# Side-chain requirements for a minibinder against RecR

The binding site on recombination protein RecR poses a mixed chemical problem. Its helical surface places leucine, proline and alanine side chains between a glutamate at one end and amides and an arginine at the other. A 77-residue minibinder must match this pattern with side chains from four β-strands.

Target sequence: MGGPELEQLIALLARLPGLGPRSARRAALRLLQQPETRLLPLAAAMQNAARAVKTCRVCGNLDSADPCSVCTDPSRENGLICVVESVGDLWAMDRAGIYRGLYHVLGGVLSALAGTGPDALNWPALMRRIESSRPSATPVTEVILALGATVDGATTAHWLAEQLRPMGVSVTRLAQGIPIGGALDVLDDGTLAAAMRARRSA

Starting binder sequence: MTPEERARALAEAAARRIADRRNATLEFRALNEFLLRGRREFVGTYLLRNRRTGREAIALAVVDGRRVFPLVYDIPR

The two are predicted to dock like this:
Amino acid sequence: MGGPELEQLIALLARLPGLGPRSARRAALRLLQQPETRLLPLAAAMQNAARAVKTCRVCGNLDSADPCSVCTDPSRENGLICVVESVGDLWAMDRAGIYRGLYHVLGGVLSALAGTGPDALNWPALMRRIESSRPSATPVTEVILALGATVDGATTAHWLAEQLRPMGVSVTRLAQGIPIGGALDVLDDGTLAAAMRARRSA
Amino acid sequence: MTPEERARALAEAAARRIADRRNATLEFRALNEFLLRGRREFVGTYLLRNRRTGREAIALAVVDGRRVFPLVYDIPR
């Protein structure tokens, strides 16, 4: 009903997290009923994001600049890199205001169940980043692993700490006060702050 | 004047009025063209930065011939 173009729009919307088939249909019909105030602004925003938003070649963040605005901020160069699973975790940690250094987005965690191995993670760029910092005024001295308090997060933290050990950097991990199975982007600012203050050697 | 040039001028005029009301600078980000029911429509996108606070917003101007439909969205933090 409605033709192939409308059916495609509904199907693609229904693939988004948190949007079921009924909600996707309702959204699509609303967009088409008010094209100048809803449909075209959304379509333009999607095209603009596709054109302008880049994956930061240094850290894996999403930004209009590459390197991103975090990586190019001199006030964040303090010898620390905070490793996070996702861009959402980066933004949550930074929004909390508890850590003002640099980040690195790993892009996932090791998961036997999901079939995610080291090849899917952005760890080689982290290694190159640490090496490239050595001749600078602020070489990297500590890598903070801010991965979720899950079995997969712990496995990833352990594995990555082993890769980083020969590089002569301190490797720490956020304290275990974070709820099991929780993603960082769903935690409140106070919980994130406590975990950062109590971080331990990994 | 091409339809694209006219649409950009109309979009910028509308975005400028928004920027002035908000005491903000105006930066052009994109002009997109769409075919809606056989008519060419354009969306101009502008970044606003409040001169006093530095708070940012996105202004969009949908141009349908000579008519303009302005929209504004605040950027958090």

All structures and binding effects here are computed predictions, not experimental measurements. Each candidate is built from, and compared with, the best design so far, called the template. Substitutions always refer to the binder.

## Strand 3 and the target glutamate

D64N is predicted to stabilize the complex and becomes the template. Binder D64 places a negative charge near target E36, whereas the neutral asparagine donates a hydrogen bond to it. Trading repulsion for a polar contact, with little change in size, probably explains the gain.

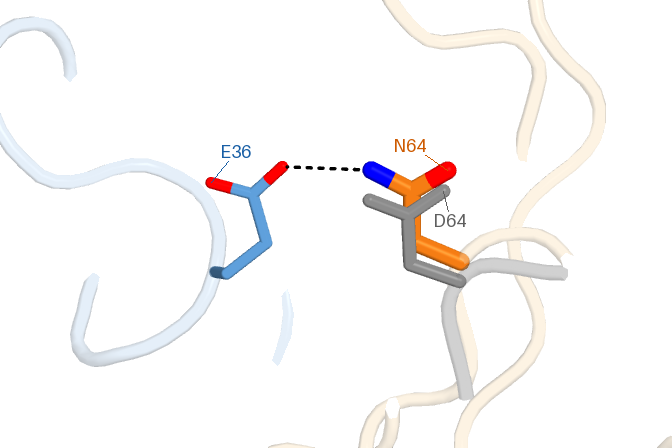
D64N beside target E36, with the old side chain in gray, the new one in orange and the target in blue. In every panel, a dashed line is a polar contact in that particular model; the text counts only contacts that most of the models share.

N64H seems to diminish predicted affinity sharply, so asparagine stays. Histidine also hydrogen-bonds to target E36 and packs against it, but binder E41 loses its own packing on that glutamate. The hydrogen bond alone appears insufficient, and the larger ring may disturb its surroundings.

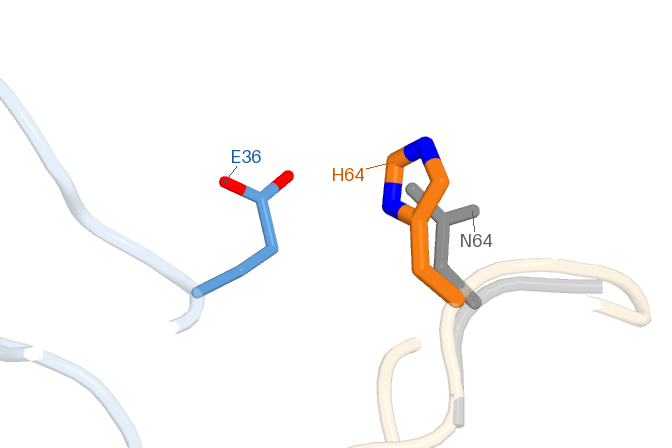
N64H with target E36.

## The sheet face and the adjoining loop

The V43L candidate performs far worse than the template in the predictions. Binder V43, on strand 2, rests on target L40 and A44, while the leucine variant has no reliably modelled binding arrangement. A short, β-branched side chain may suit both the strand and the available space better.

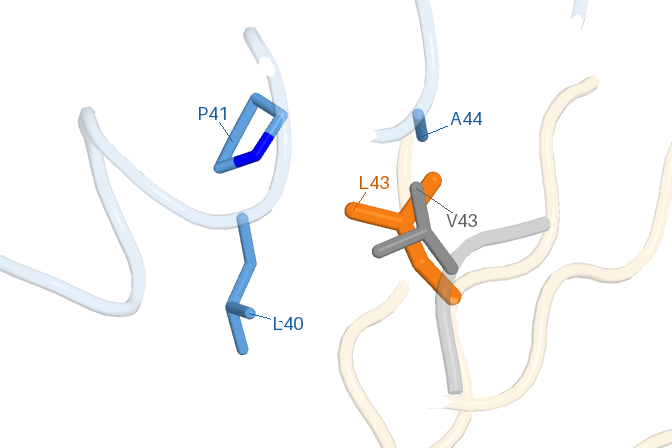
V43L among target L40, P41 and A44.

F34Y+E41K leaves the computed stability of the complex about unchanged and is not adopted. On strand 1, tyrosine keeps the phenylalanine's packing on target L40, A43, A44 and Q47, and adds hydrogen bonds to Q47 and the backbone of both alanines. On strand 2, lysine replaces repulsion from target E36 with a salt bridge and still touches target L40. These apparently favorable contacts do not explain the lack of gain.

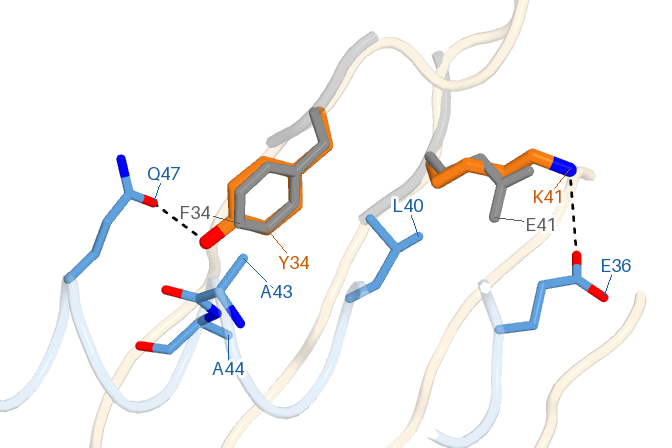
F34Y+E41K with target E36, L40, A43, A44 and Q47.

A30P+Y73Q appears to reduce modelled affinity greatly. In the template, binder A30 only grazes target N48, and binder Y73 on strand 4 only grazes target T37 and P41. The candidate cannot be placed with confidence. Proline lacks a backbone amide hydrogen and could disrupt strand 1, but neither substitution is tested alone.

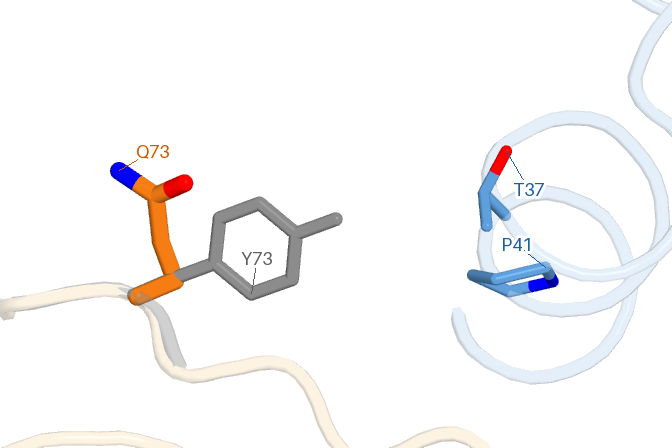
Y73Q, overlaid on the template's pose, with target T37 and P41.

Against RecR, R37D+E41D is predicted to fare far worse than the template. Binder loop residue R37 originally hydrogen-bonds to the backbone of target L32, and binder E41 packs on target E36 and L40. The candidate's contacts are uncertain. Added net negative charge near target E36 may be unfavorable, although the two effects cannot be separated.

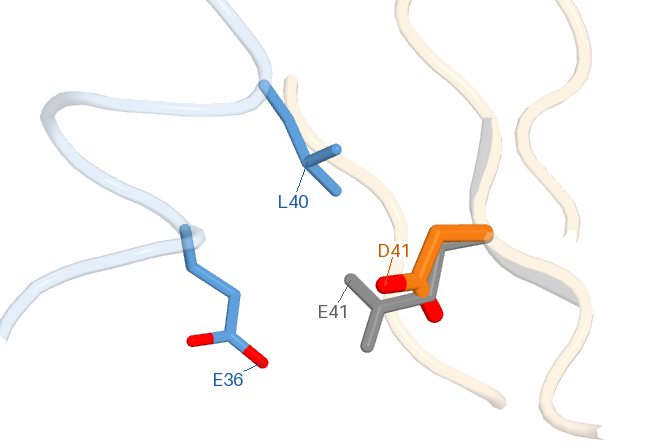
E41D, superimposed on the template's pose, with target E36 and L40.

F34W strongly destabilizes the modelled complex. Binder F34 lies across target L40, A43, A44 and Q47, and no dependable placement emerges with tryptophan. Its fused rings are plausibly too bulky for this patch.

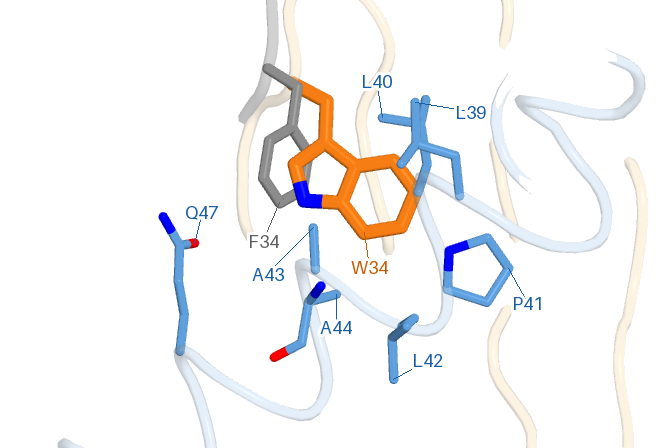
F34W, laid onto the template's pose, with target L39, L40, P41, L42, A43, A44 and Q47.

R37G is expected to diminish affinity severely, leaving the D64N design as the template. Glycine removes the side chain that reaches the backbone of target L32, and the binding geometry becomes uncertain. Greater loop flexibility could be responsible, so the result does not establish that the hydrogen bond itself is needed.

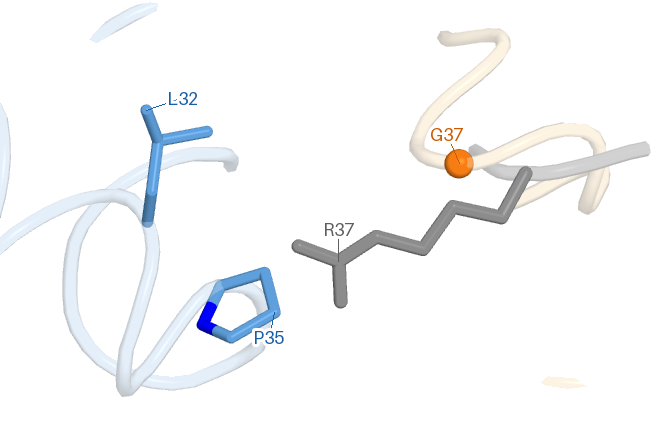
R37G, overlaid on the template's pose, with target L32 and P35.

## Around the target leucine

L36F+E41V outperforms the template in the predictions, and both substitutions carry forward. On strand 1, leucine touches only target P35, whereas phenylalanine also reaches target L40. Valine keeps the contact with target L40 and removes a carboxylate near target E36. Broader nonpolar packing and reduced repulsion may both contribute. The gain comes despite loss of the hydrogen bond from binder R37 to target L32.

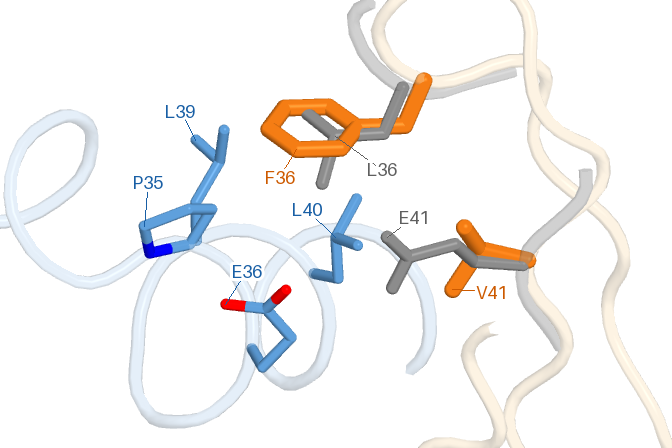
L36F+E41V with target P35, E36, L39 and L40.

F34L is computed to destabilize the complex. Leucine retains target L40 but gives up A43, A44 and Q47, and binder V41 also loses its contact with target L40. The smaller aliphatic group apparently cannot span the helix as a flat ring does.

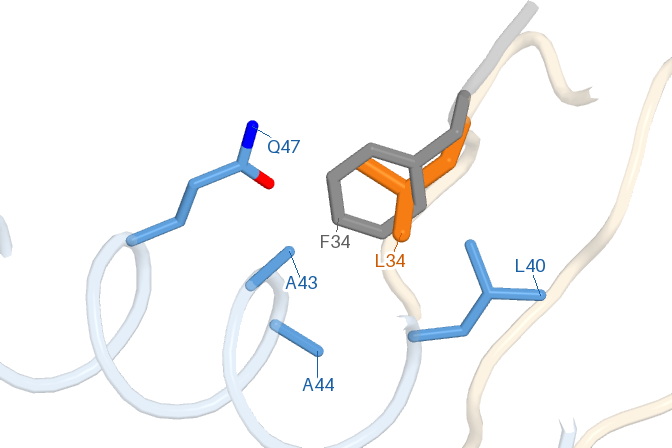
F34L facing target L40, A43, A44 and Q47.

F34P seems to cause a large drop in predicted affinity. Like leucine, proline keeps only target L40 among the ring's partners. Its heavier penalty may reflect an additional distortion of the strand 1 backbone.

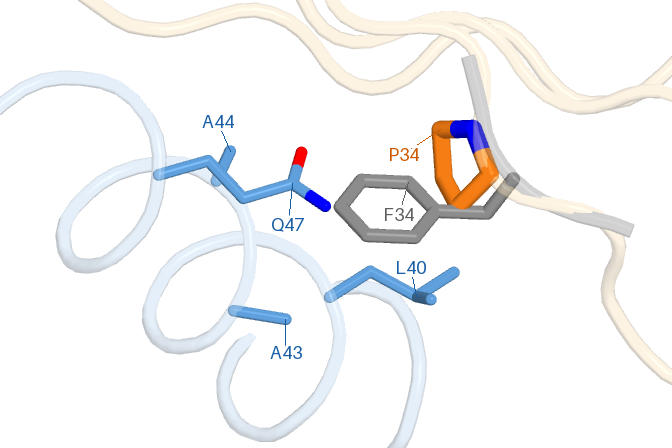
F34P with target L40, A43, A44 and Q47.

## Strand 1 and the polar end of the helix

R29S+A30Y ranks below the template in predicted binding. Binder R29 lightly touches target R51 and S64, while serine makes no persistent contact. Tyrosine packs on target N48 and R51, which alanine only brushes, but binder T45 loses its hydrogen bond to target N48. Either substitution could account for the decline.

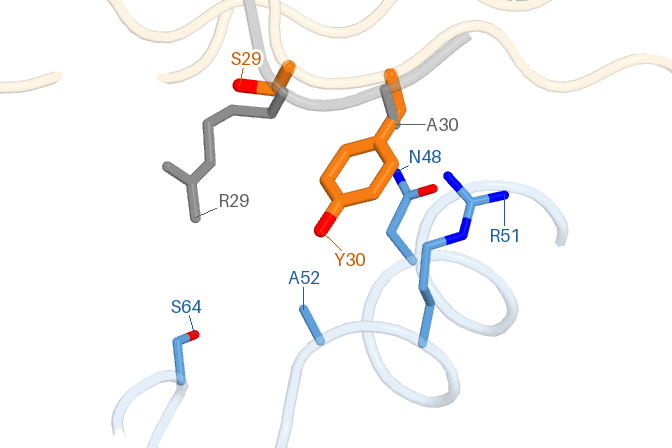
R29S+A30Y with target N48, R51, A52 and S64.

The predicted outcome of A30Q is a less stable complex, so alanine remains. Glutamine packs on target N48 in place of alanine's marginal contacts with target N48 and R51. These contacts offer no clear reason for the loss.

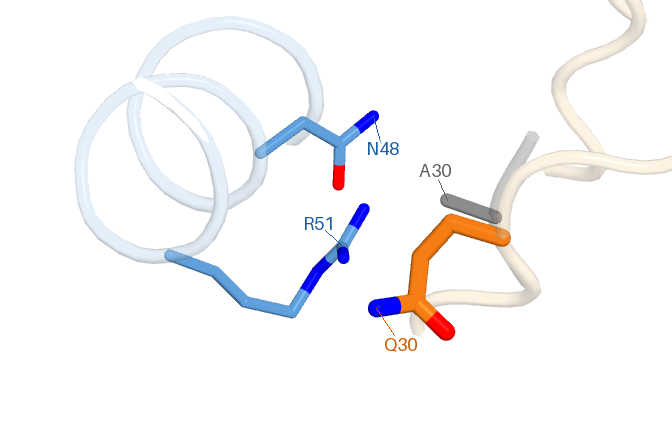
A30Q beside target N48 and R51.

## Strands 3 and 4 and the aromatic contacts

F34Y+F69L appears to weaken computed affinity. Tyrosine again keeps the ring's packing and adds hydrogen bonds to target Q47 and the backbone of target A43 and A44. On strand 4, leucine touches target T37 as well as the phenylalanine's partner, E36. However, binder N32 loses its hydrogen bond to target Q47, and binder V62 and L71 lose packing on target P41 and T37, respectively. These losses may outweigh the additions, but cannot be assigned to one substitution.

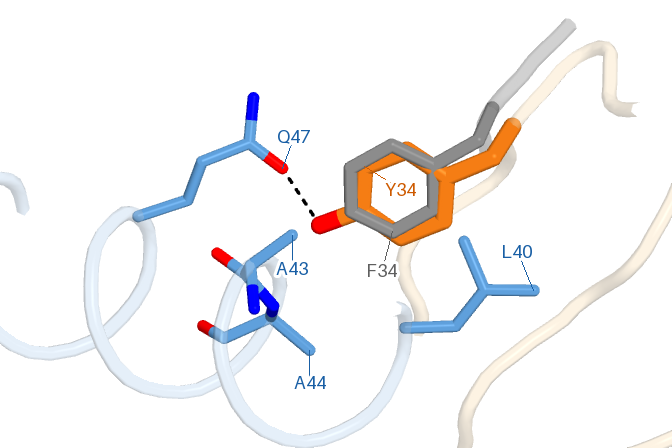
F34Y with target L40, A43, A44 and Q47.

L60M+F69I is predicted to bind better than the template and replaces it. On strand 3, methionine keeps leucine's contact with target P41 and extends to target A45, plausibly because it is longer and more flexible. Isoleucine preserves packing on target E36, and binder R67 gains a salt bridge to that glutamate. The improvement belongs to the pair.

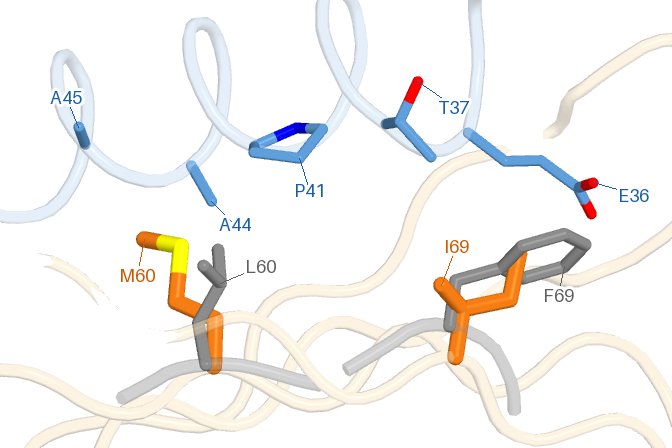
L60M+F69I with target E36, T37, P41, A44 and A45.

I69H leaves the modelled complex about as stable as before, and isoleucine is retained. Histidine maintains packing on target E36, hydrogen-bonds to it and also touches target T37. The cost of removing water from a polar ring may offset these additions.

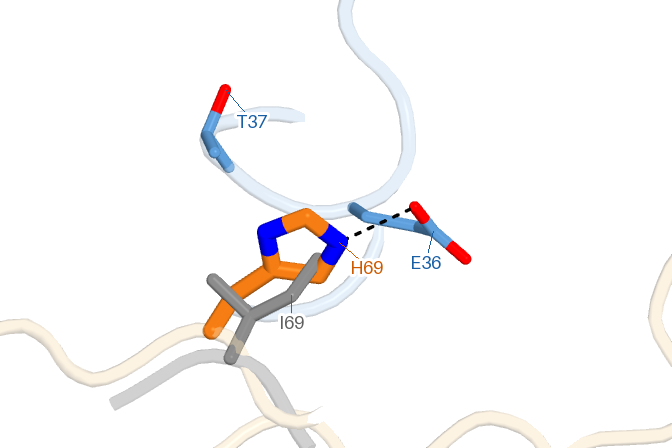
I69H beside target E36 and T37.

F36R seems to leave predicted affinity intact, and the template stands. Arginine keeps the ring's contact with target P35 but not L40, while binder L71 loses contact with target T37. Leucine, phenylalanine and arginine all reach target P35, suggesting that this contact needs hydrocarbon surface rather than a ring specifically.

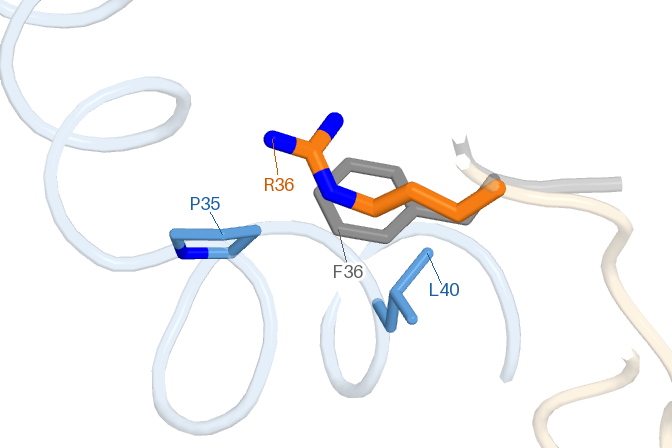
F36R with target P35 and L40.

## The complete interface

The best design overall carries L36F+E41V+L60M+D64N+F69I. Its predicted binding is far better than that of the starting design, and its interface is modelled with confidence.

Final binder sequence: MTPEERARALAEAAARRIADRRNATLEFRALNEFLFRGRRVFVGTYLLRNRRTGREAIAMAVVNGRRVIPLVYDIPR

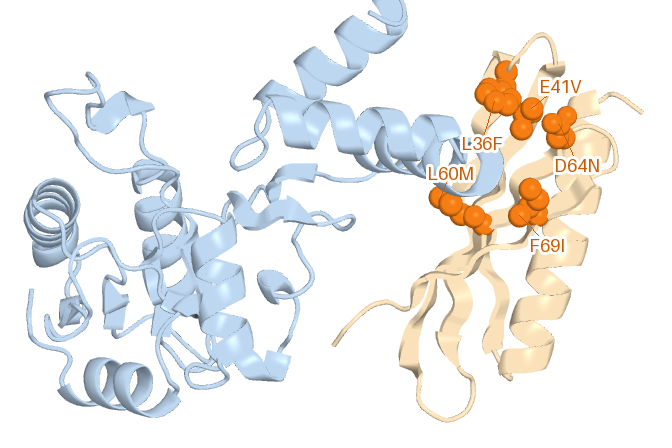
The final complex, with the target in pale blue, the binder in pale orange and side chains that differ from the start as orange spheres.

The predictions favor a closely fitted nonpolar center. Phenylalanine at binder position 34 spans target L40, A43, A44 and Q47, with a compact valine at binder position 43 alongside. Binder F36 and V41 extend the cover over target L40, while binder M60, V62 and L71 gather around target P41.

At the edges, they favor complementary polar groups. Target E36 is met by a small neutral amide at binder position 64 and by binder R67. At the other end, binder N32 hydrogen-bonds to target Q47 and N48, binder T45 to target N48, and the backbone of binder R29 to target R51. Binder positions 36 and 69 allow some latitude, accepting arginine and histidine, respectively.

On the binder, the predictions argue against aspartate or histidine at 64, leucine at 43, glutamine at 30, glycine at 37, and tryptophan, leucine or proline at 34. Added hydrogen bonds do not reliably improve computed binding. The favored design combines side chains that fit the helix surface with an absence of negative charge facing target E36.